Mutating an antibody against a fibronectin-binding protein

Our target is a fibronectin-binding protein from Paracoccaceae, possibly one domain of it: MDKFRRGMLVALAALPLVQGAQAQGVGLSGAYVAYGLNPDGSAYQGDVTIIHAGQSVAMTWRIGNDTYRGEGTLEGRVLSVNWGDGQPVIYVVMPNGALHGTWADGTALEKLVPD

We start from this antibody Fv, numbered sequentially along each chain: VH: EVQLVQSGAEVKKPGASVKVSCKASGYTITEQFTYWVRQAPGQGLEWIGEIETIKGWTNFNEKFKSRATLTVDTSTSTAYLELSSLRSEDTAVYYCARLPFESYWGQGTLVTVSS VL: DIQMTQSPSSLSASVGDRVTITCKASQNVYSWLAWFQQKPGKAPKGLIYSASKLYSGVPSRFSGSGSGTDFTLTISSLQPEDFATYYCQQSRYVPYTFGQGTKVEIK

Computed backbone of the complex, before any changes:
């Protein structure tokens, strides 16, 4: 399974988990720019779209010439996305609408900034 | 209440093009994929392609990619499938659907391709 | 293309019976599996998405299970309105292929 390449370092914020009401399909849907670090430290950047309905999320990444798909679940502010590699991408939804995440079992980072 | 209303039946000659419309009505549009699926008489379902409304990104069954165009007019909440270079094998009922987390289907549009 | 093979191709059952339809993918599709119902002359209707989640308004007698390559749709107590053809569809890999269908007939 191909890994994301390009972007910038994403710092995960350590915030108390606050369980707020999550509106179906409104909170996360939209376009984002991805900034990431591969496990080897190389940076990558790409485009992401998110479709969010209830707890379900569908994501599409376009990074370079590669397209990836993911499906996941949002519980509270934690989004877990399976993209076919067996290990999920885990994001924390930030108050400003960005998503800060990690993949490759914690060895890679990715930040999604609303476009 | 959500409805997808498709354009009426079409009869075409081989080599022509057809453009099928799919208008959403009776609801606030939730960002989702619009799938196009066809069903030849007495046969199963065949996925043609998809378009998402955030970036207008498309994916196609390679079988149709050179002949199919998917568009969305967000001002009228209408999706379109255009299929060119029609052959008798393209005779089918063509459906639009809004998926994956909600399931709204159009009523289908019969396209008959005959000499 | 990923082949989706449904079993059986058709079945006859009585009202009240438990009906099980299986769908086997030629490759791992994880949980990216949906089930649809189609009655003659009508558009398909979604029953299950993400292998096991019910679409809104679908009766609770319908359930889906499985992951990877083997999936099951179950109707716990068949009703007269459940006479239809059922299709599975994978959406992990383009093209999003359907199974060949399972026709359920009421005895």
């Amino acid at each position: 399974m191909d890994k994301f390449r390009r972007g910038m370092l994403v710092a995960l914020a350590a915030l108390p988990l606050v369980q707020g009401a999550q509106a179906q399909g409104v909170g996360l849907s939209g376009a984002y720019v991805a900034y990431g670090l591969n496990p080897d430290g190389s940076a990558y950047q790409g485009d992401v779209t998110i479709i969010h309905a209830g707890q379900s999320v569908a994501m599409t990444w376009r990074i370079g010439n590669d397209t990836y798909r993911g499906e996941g679940t949002l519980e509270g502010r934690v989004l877990s996305v399976n993209w076919g590699d067996g290990q999920p991408v885990i994001y924390v939804v930030m108050p400003n609408g960005a998503l800060h995440g990690t993949w490759a079992d914690g060895t890679a980072l990715e930040k999604l900034v609303p476009d | 209440e959500v409805q997808l209303v498709q354009s009426g039946a079409e009869v075409k000659k081989p080599g022509a093009s057809v453009k099928v419309s799919c208008k959403a009505s009776g609801y606030t549009i939730t960002e989702q994929f619009t799938y196009w699926v066809r069903q030849a008489p007495g046969q199963g379902l065949e996925w043609i392609g998809e378009i998402e409304t955030i970036k207008g990104w498309t994916n196609f069954n390679e079988k149709f990619k050179s002949r199919a165009t998917l568009t969305v007019d967000t001002s009228t909440s209408t999706a379109y499938l255009e299929l060119s270079s029609l052959r008798s094998e393209d005779t089918a009922v063509y459906y639009c659907a809004r998926l994956p987390f909600e399931s709204y289907w159009g009523q289908g549009t019969l396209v008959t391709v005959s000499s | 293309d990923i082949q989706m093979t449904q079993s059986p191709s058709s079945l006859s059952a009585s009202v009240g019976d438990r009906v099980t339809i299986t769908c086997k993918a030629s490759q791992n599709v994880y949980s990216w599996l949906a089930w649809f119902q189609q009655k003659p002359g009508k558009a398909p209707k979604g029953l299950i998405y993400s292998a096991s989640k019910l679409y809104s308004g679908v009766p609770s007698r319908f359930s889906g299970s499985g992951s990877g390559t083997d999936f099951t749709l179950t109707i716990s107590s068949l009703q007269p309105e459940d006479f239809a053809t059922y299709y599975c569809q994978q959406s992990r890999y383009v093209p999003y292929t359907f199974g060949q269908g399972t026709k359920v007939e009421i005895k």

None of these antibodies has been made or assayed, so every structure and binding effect is a prediction.

1. We begin with heavy E31D + light Y30G. Heavy Glu31 grazes target Ser29 and Ile51, while light Tyr30 rests on target Gly84 and hydrogen-bonds to its backbone. Predicted binding is about unchanged, so the starting design remains our baseline. Asp31 only brushes Ile51 and Gly30 makes no lasting contact, but light Trp32 gains target Glu71 as a hydrogen-bond partner and reaches Asn82 and Trp83, perhaps compensating.

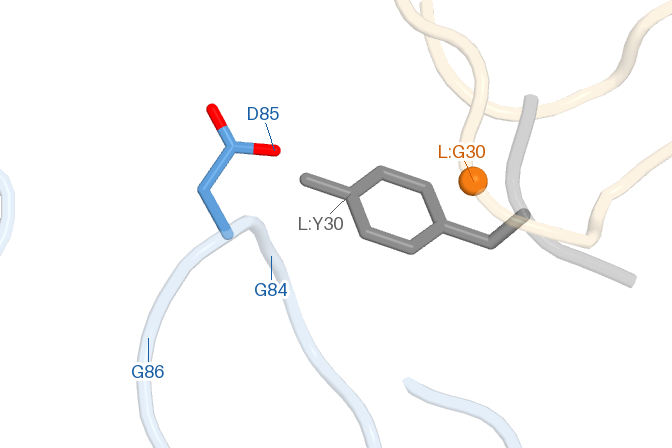
Light Y30G beside target Gly84, Asp85 and Gly86, with the old side chain gray, the new one orange and the target blue. Each close-up shows one of several predicted models, with close polar atoms joined by dashes; only those that persist from model to model count as bonds in the text.

2. Next is heavy E52F + light Y96R. Heavy Glu52 lightly touches target Thr49 and Ile51, and light Tyr96 hydrogen-bonds to target Arg69. The candidate comes out far behind in the prediction, with no reliable binding pose. An arginine facing Arg69 may be repelled, or the phenylalanine may crowd the strand; we cannot separate the two.

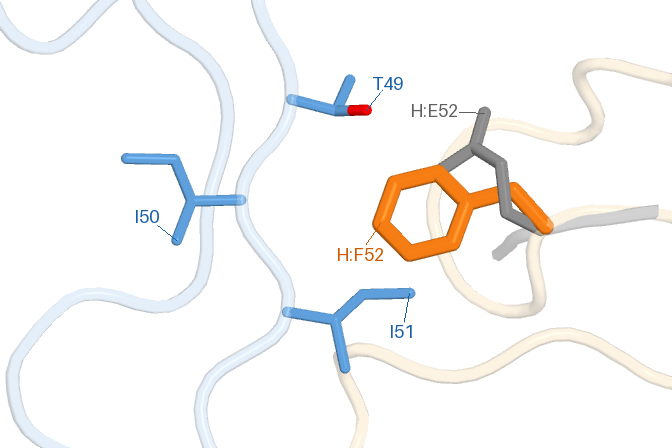
Heavy E52F, laid onto the baseline's pose, near target Thr49, Ile50 and Ile51.

3. Consider heavy F101L + light S31K. Heavy Phe101, in CDR-H3, lies on target Ala53, Ser56, Val57 and Ala58; light Ser31 has no stable contact. The pair is expected to hurt. Leu101 covers much the same patch, trading Ala53 for Ile51, and Lys31 finds no partner, so the contacts offer little explanation.

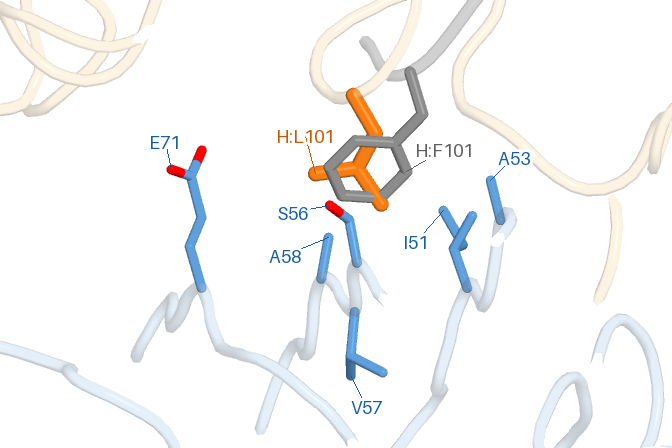
Heavy F101L among target Ile51, Ala53, Ser56, Val57 and Ala58.

4. Heavy I54P + F101Y changes that same phenylalanine along with Ile54, which sits in CDR-H2 against target Gly30, Ala31 and Thr49. This is a much poorer predicted binder, and its placement is uncertain. Proline might distort the loop, or the tyrosine hydroxyl might fit badly on a largely nonpolar patch.

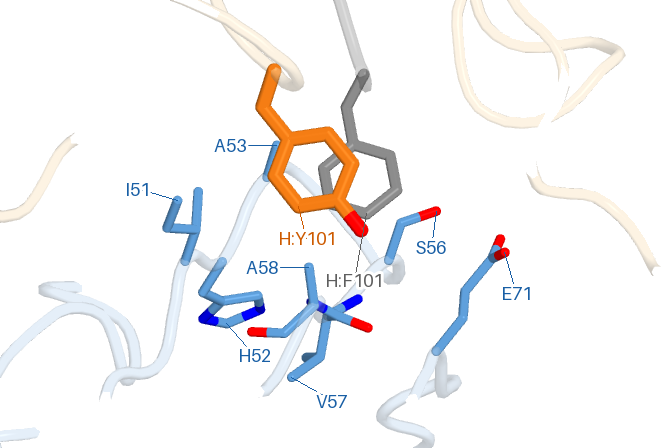
Heavy F101Y near target Ile51, Ala53, Ser56, Val57 and Ala58.

5. Now take heavy F101L alone, replacing the ring that covers target Ala53 and Ser56 through Ala58. The prediction hardly moves, and we keep the baseline. Leucine retains those contacts and adds Ile51, while light Tyr49 hydrogen-bonds to target Ser56. A smaller hydrophobic side chain apparently suffices, which points to light S31K, at least in that pairing, as the liability in candidate 3.

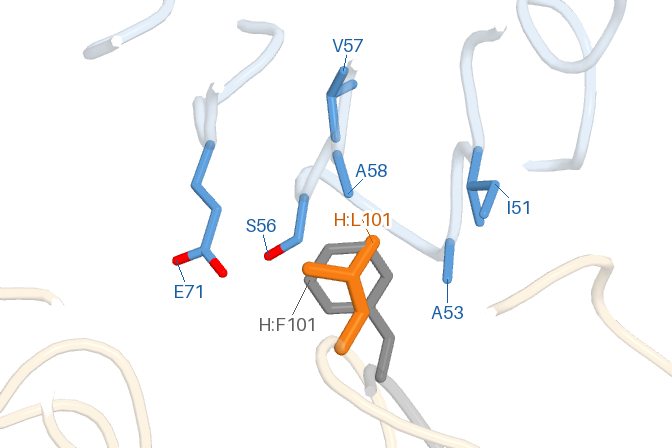
Heavy F101L against target Ile51, Ala53, Ser56, Val57 and Ala58.

6. In light W32F + V94N, Trp32 of CDR-L1 starts against target Arg69, Gly70 and Glu71, and Val94 has no steady partner. The mutations are predicted to stabilize the complex, and this becomes the baseline. The pose shifts: Phe32 leaves Arg69 and reaches Asn82 and Trp83, and light Ser31 hydrogen-bonds to Asn82. The smaller ring may let the loop settle better, though Asn94 could contribute without touching the target.

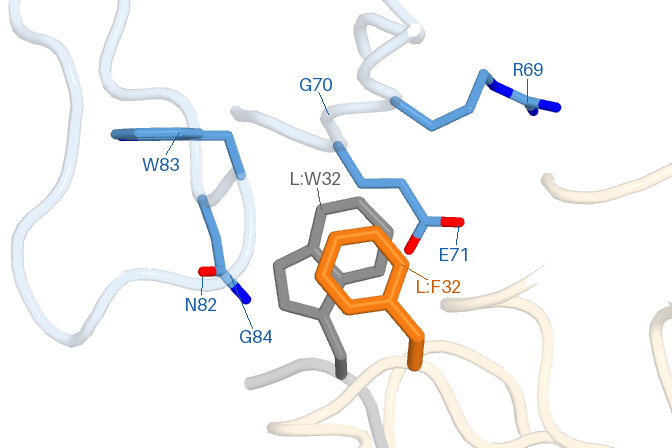
Light W32F near target Arg69, Gly70, Glu71, Asn82 and Trp83.

7. Heavy Q32A trims a glutamine that only skims target Ile51. The candidate comes out level in the prediction and is set aside. Alanine skims Ile51 too, suggesting that the amide contributes little.

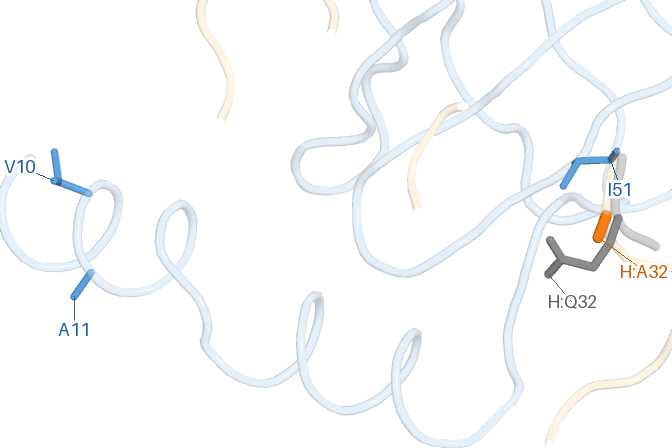
Heavy Q32A near target Val10, Ala11 and Ile51.

8. Heavy T30W enlarges a CDR-H1 residue with no lasting target contact. It is expected neither to help nor to hurt, and the baseline stays. Tryptophan makes no lasting contact either, so its extra surface seems to go unused.

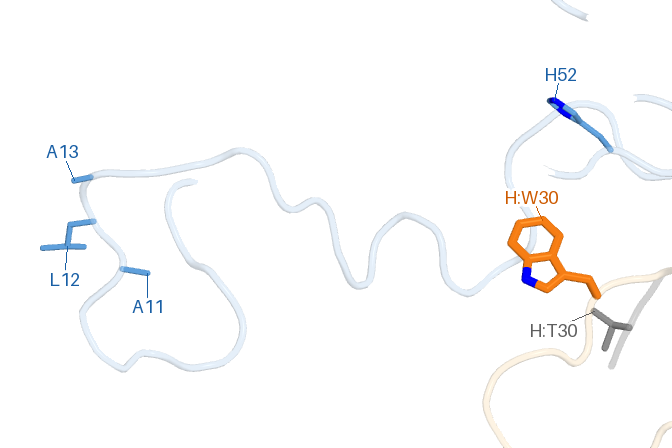
Heavy T30W with target Ala11, Leu12, Ala13 and His52.

9. Next door is heavy E31N, where the glutamate now touches and hydrogen-bonds to target Ser29. We get a better predicted binder and adopt it as the baseline. Asn31 keeps the Ser29 bond and adds one to the backbone of target His52, while heavy Glu52 settles against target Thr49. A short, neutral amide can both donate and accept hydrogen bonds, which plausibly suits this site better than a carboxylate.

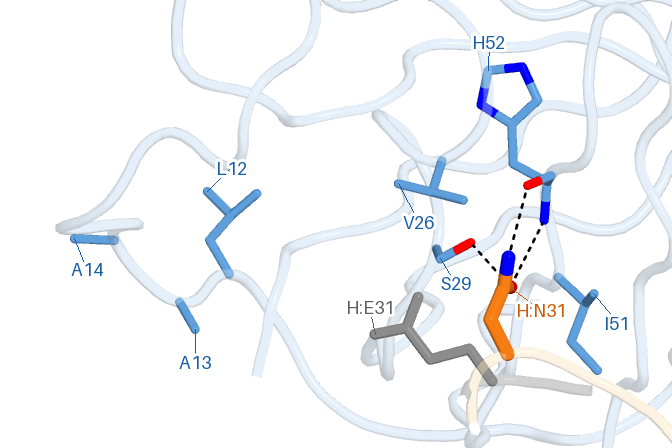
Heavy E31N beside target Ser29, Ile51 and His52.

10. Heavy F33I + light Y96L replaces two rings near target Arg69. Phe33 presses on it and on Ile51, whereas Tyr96 now only brushes it. Predicted binding stays about the same, as does the baseline. Ile33 keeps only Ile51, Leu96 still brushes Arg69, and light Arg92 loses its bond to the target Gly84 backbone. A new hydrogen bond from light Asn94 to Arg69 may offset the losses.

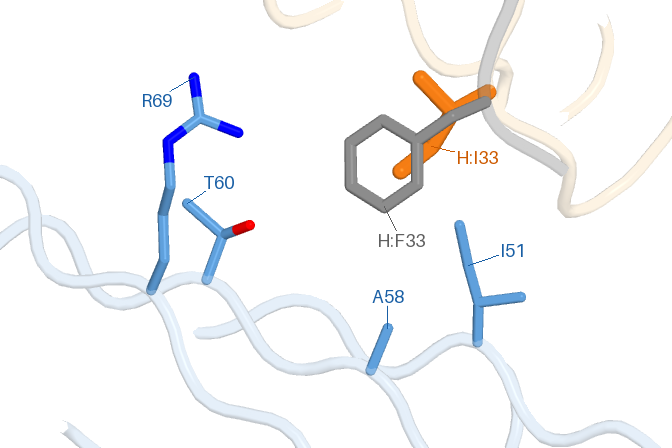
Heavy F33I near target Ile51, Ala58, Thr60 and Arg69.

11. Heavy Q32A + light Y96L alters two residues in faint contact, with target Ile51 and Arg69 respectively. This combination is predicted to destabilize the complex. Both faint contacts persist and heavy Asn59 bonds to target Arg62, but heavy Phe33 leaves Arg69, heavy Glu52 leaves Thr49, and light Arg92 loses its Gly84 bond. Since Q32A was neutral earlier, suspicion falls on Y96L.

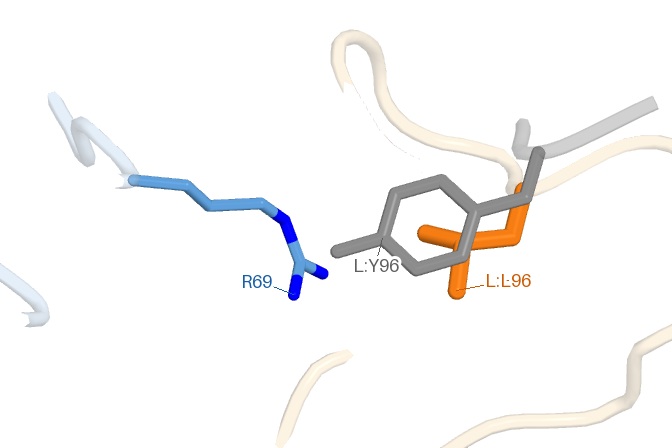
Light Y96L beside target Arg69.

12. With heavy Q32W + F101R, we change the glutamine at the edge of target Ile51 and the phenylalanine now on Ser56, Val57, Ala58 and Glu71. The pair is expected to hurt badly. The pose shifts, and Arg101 abandons that patch for target Ala11 and Ala13, while Trp32 merely grazes Ile51. Charge on a mostly nonpolar surface is the likelier problem, although tryptophan's bulk may matter.

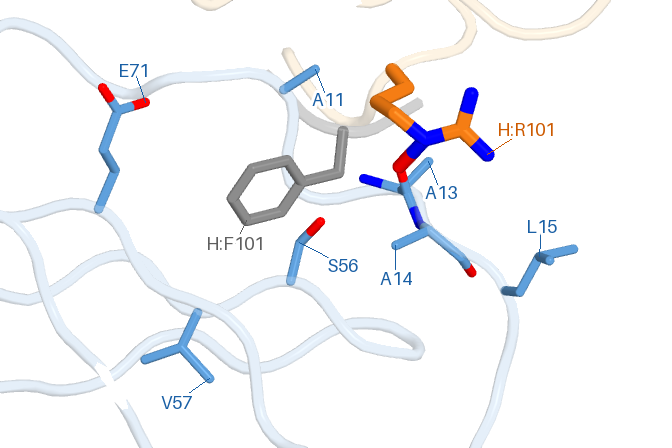
Heavy F101R with target Ala11, Ala13, Ser56, Val57 and Glu71.

13. Light S91R lengthens a CDR-L3 residue that has no stable hold on the target. The prediction is essentially unchanged, so we leave it out. Arginine forms no stable contact either, despite the opposite charge of target Glu71 nearby.

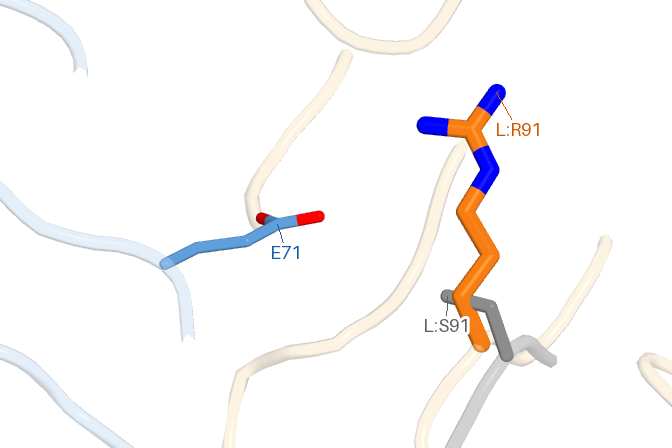
Light S91R near target Glu71.

14. Here is light Y96L by itself, removing the ring that brushes target Arg69. It comes out behind in the prediction. Leucine still brushes Arg69, but heavy Phe33 loses that arginine and heavy Glu52 loses target Thr49. Tyrosine may therefore support its neighbours' fit, a role that seems to depend on context, given candidate 10.

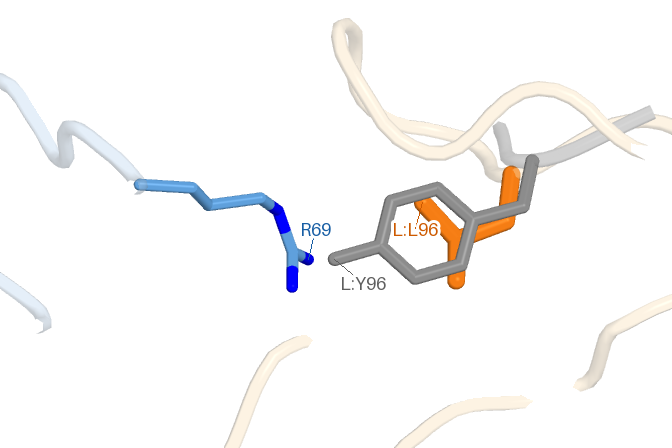
Light Y96L next to target Arg69.

15. Heavy N31Y + light Y96F changes the asparagine bonded to target Ser29 and His52, and the tyrosine beside target Arg69. The result is a poorer predicted binder. Tyr31 lies on Ser29 and Gly30 without either hydrogen bond. Phe96 still grazes Arg69, but the light chain loses contacts at target Gly84 and Asp85. Losing the amide or the hydroxyl could be responsible.

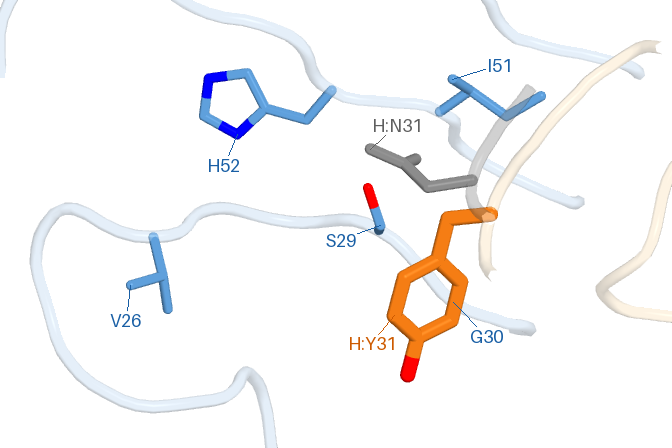
Heavy N31Y near target Ser29, Gly30, Ile51 and His52.

16. Then comes heavy F33R + L99G. Phe33 rests on target Ile51 and Arg69, and Leu99 has no steady contact. Together they are expected to help, giving us a new baseline. Arg33 hydrogen-bonds to target Thr60, despite sitting near the like charge of Arg69. Gly99 makes no contact, but heavy Pro100 now meets target Ile51 and Ala58, and heavy Glu52 hydrogen-bonds to Thr49. Glycine may make room for closer packing, though neither mutation is tried alone.

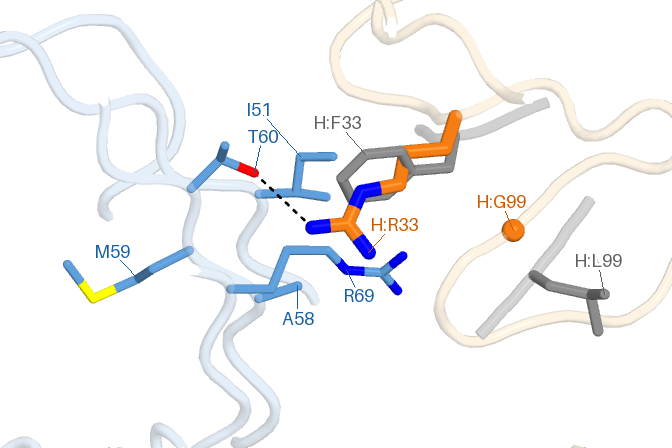
Heavy F33R + L99G near target Ile51, Ala58, Thr60 and Arg69.

17. In heavy Q32A + light R92L, Gln32 skims target Ile51, and Arg92 both touches target Gly84 and bonds to its backbone. The two designs are about even in the prediction, so the baseline holds. Ala32 still skims Ile51, and Leu92 keeps the packing without the bond, while light Phe32 trades Gly84 for Arg69. That hydrogen bond looks dispensable here.

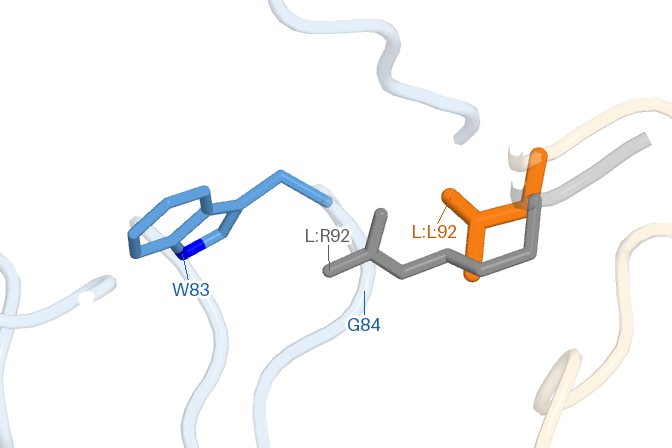
Light R92L beside target Trp83 and Gly84.

The best design is candidate 16, a far better predicted binder than the start, with a confidently modelled interface. It carries heavy E31N + F33R + L99G and light W32F + V94N: VH: EVQLVQSGAEVKKPGASVKVSCKASGYTITNQRTYWVRQAPGQGLEWIGEIETIKGWTNFNEKFKSRATLTVDTSTSTAYLELSSLRSEDTAVYYCARGPFESYWGQGTLVTVSS VL: DIQMTQSPSSLSASVGDRVTITCKASQNVYSFLAWFQQKPGKAPKGLIYSASKLYSGVPSRFSGSGSGTDFTLTISSLQPEDFATYYCQQSRYNPYTFGQGTKVEIK

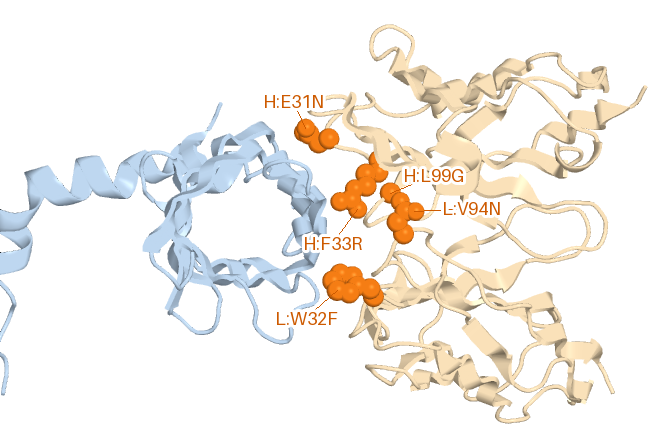
The whole final complex, with the target pale blue, the antibody pale orange and side chains that differ from the start as orange spheres.

So what does this target want? On its strands, the predictions favor hydrophobic cover: heavy Phe101 (leucine also serves) and Pro100 around target Ile51 and Ala58, and heavy Ile54 and Trp57 around target Thr49. Heavy Glu50 pairs with target Arg69, and heavy Lys55 with target Asp115. Trp57, Glu50 and Lys55 are never varied, so their importance is inferred from contacts alone.

The predictions also favor asparagine at heavy 31 near target Ser29, and arginine at heavy 33, bonding to target Thr60, together with glycine at heavy 99. On the light chain, they favor Phe32, introduced with Asn94, against target Glu71, Asn82 and Trp83; Ser31 bonded to Asn82; and Tyr96, which hydrogen-bonds to Arg69 in the final model.

They argue against leucine at light 96 and, less directly, lysine at light 31. The largest predicted losses come from pairs that put arginine at heavy 101 or light 96, or proline at heavy 54, though their partner mutations may share the blame. Simply enlarging residues that do not reach the target brings no predicted gain.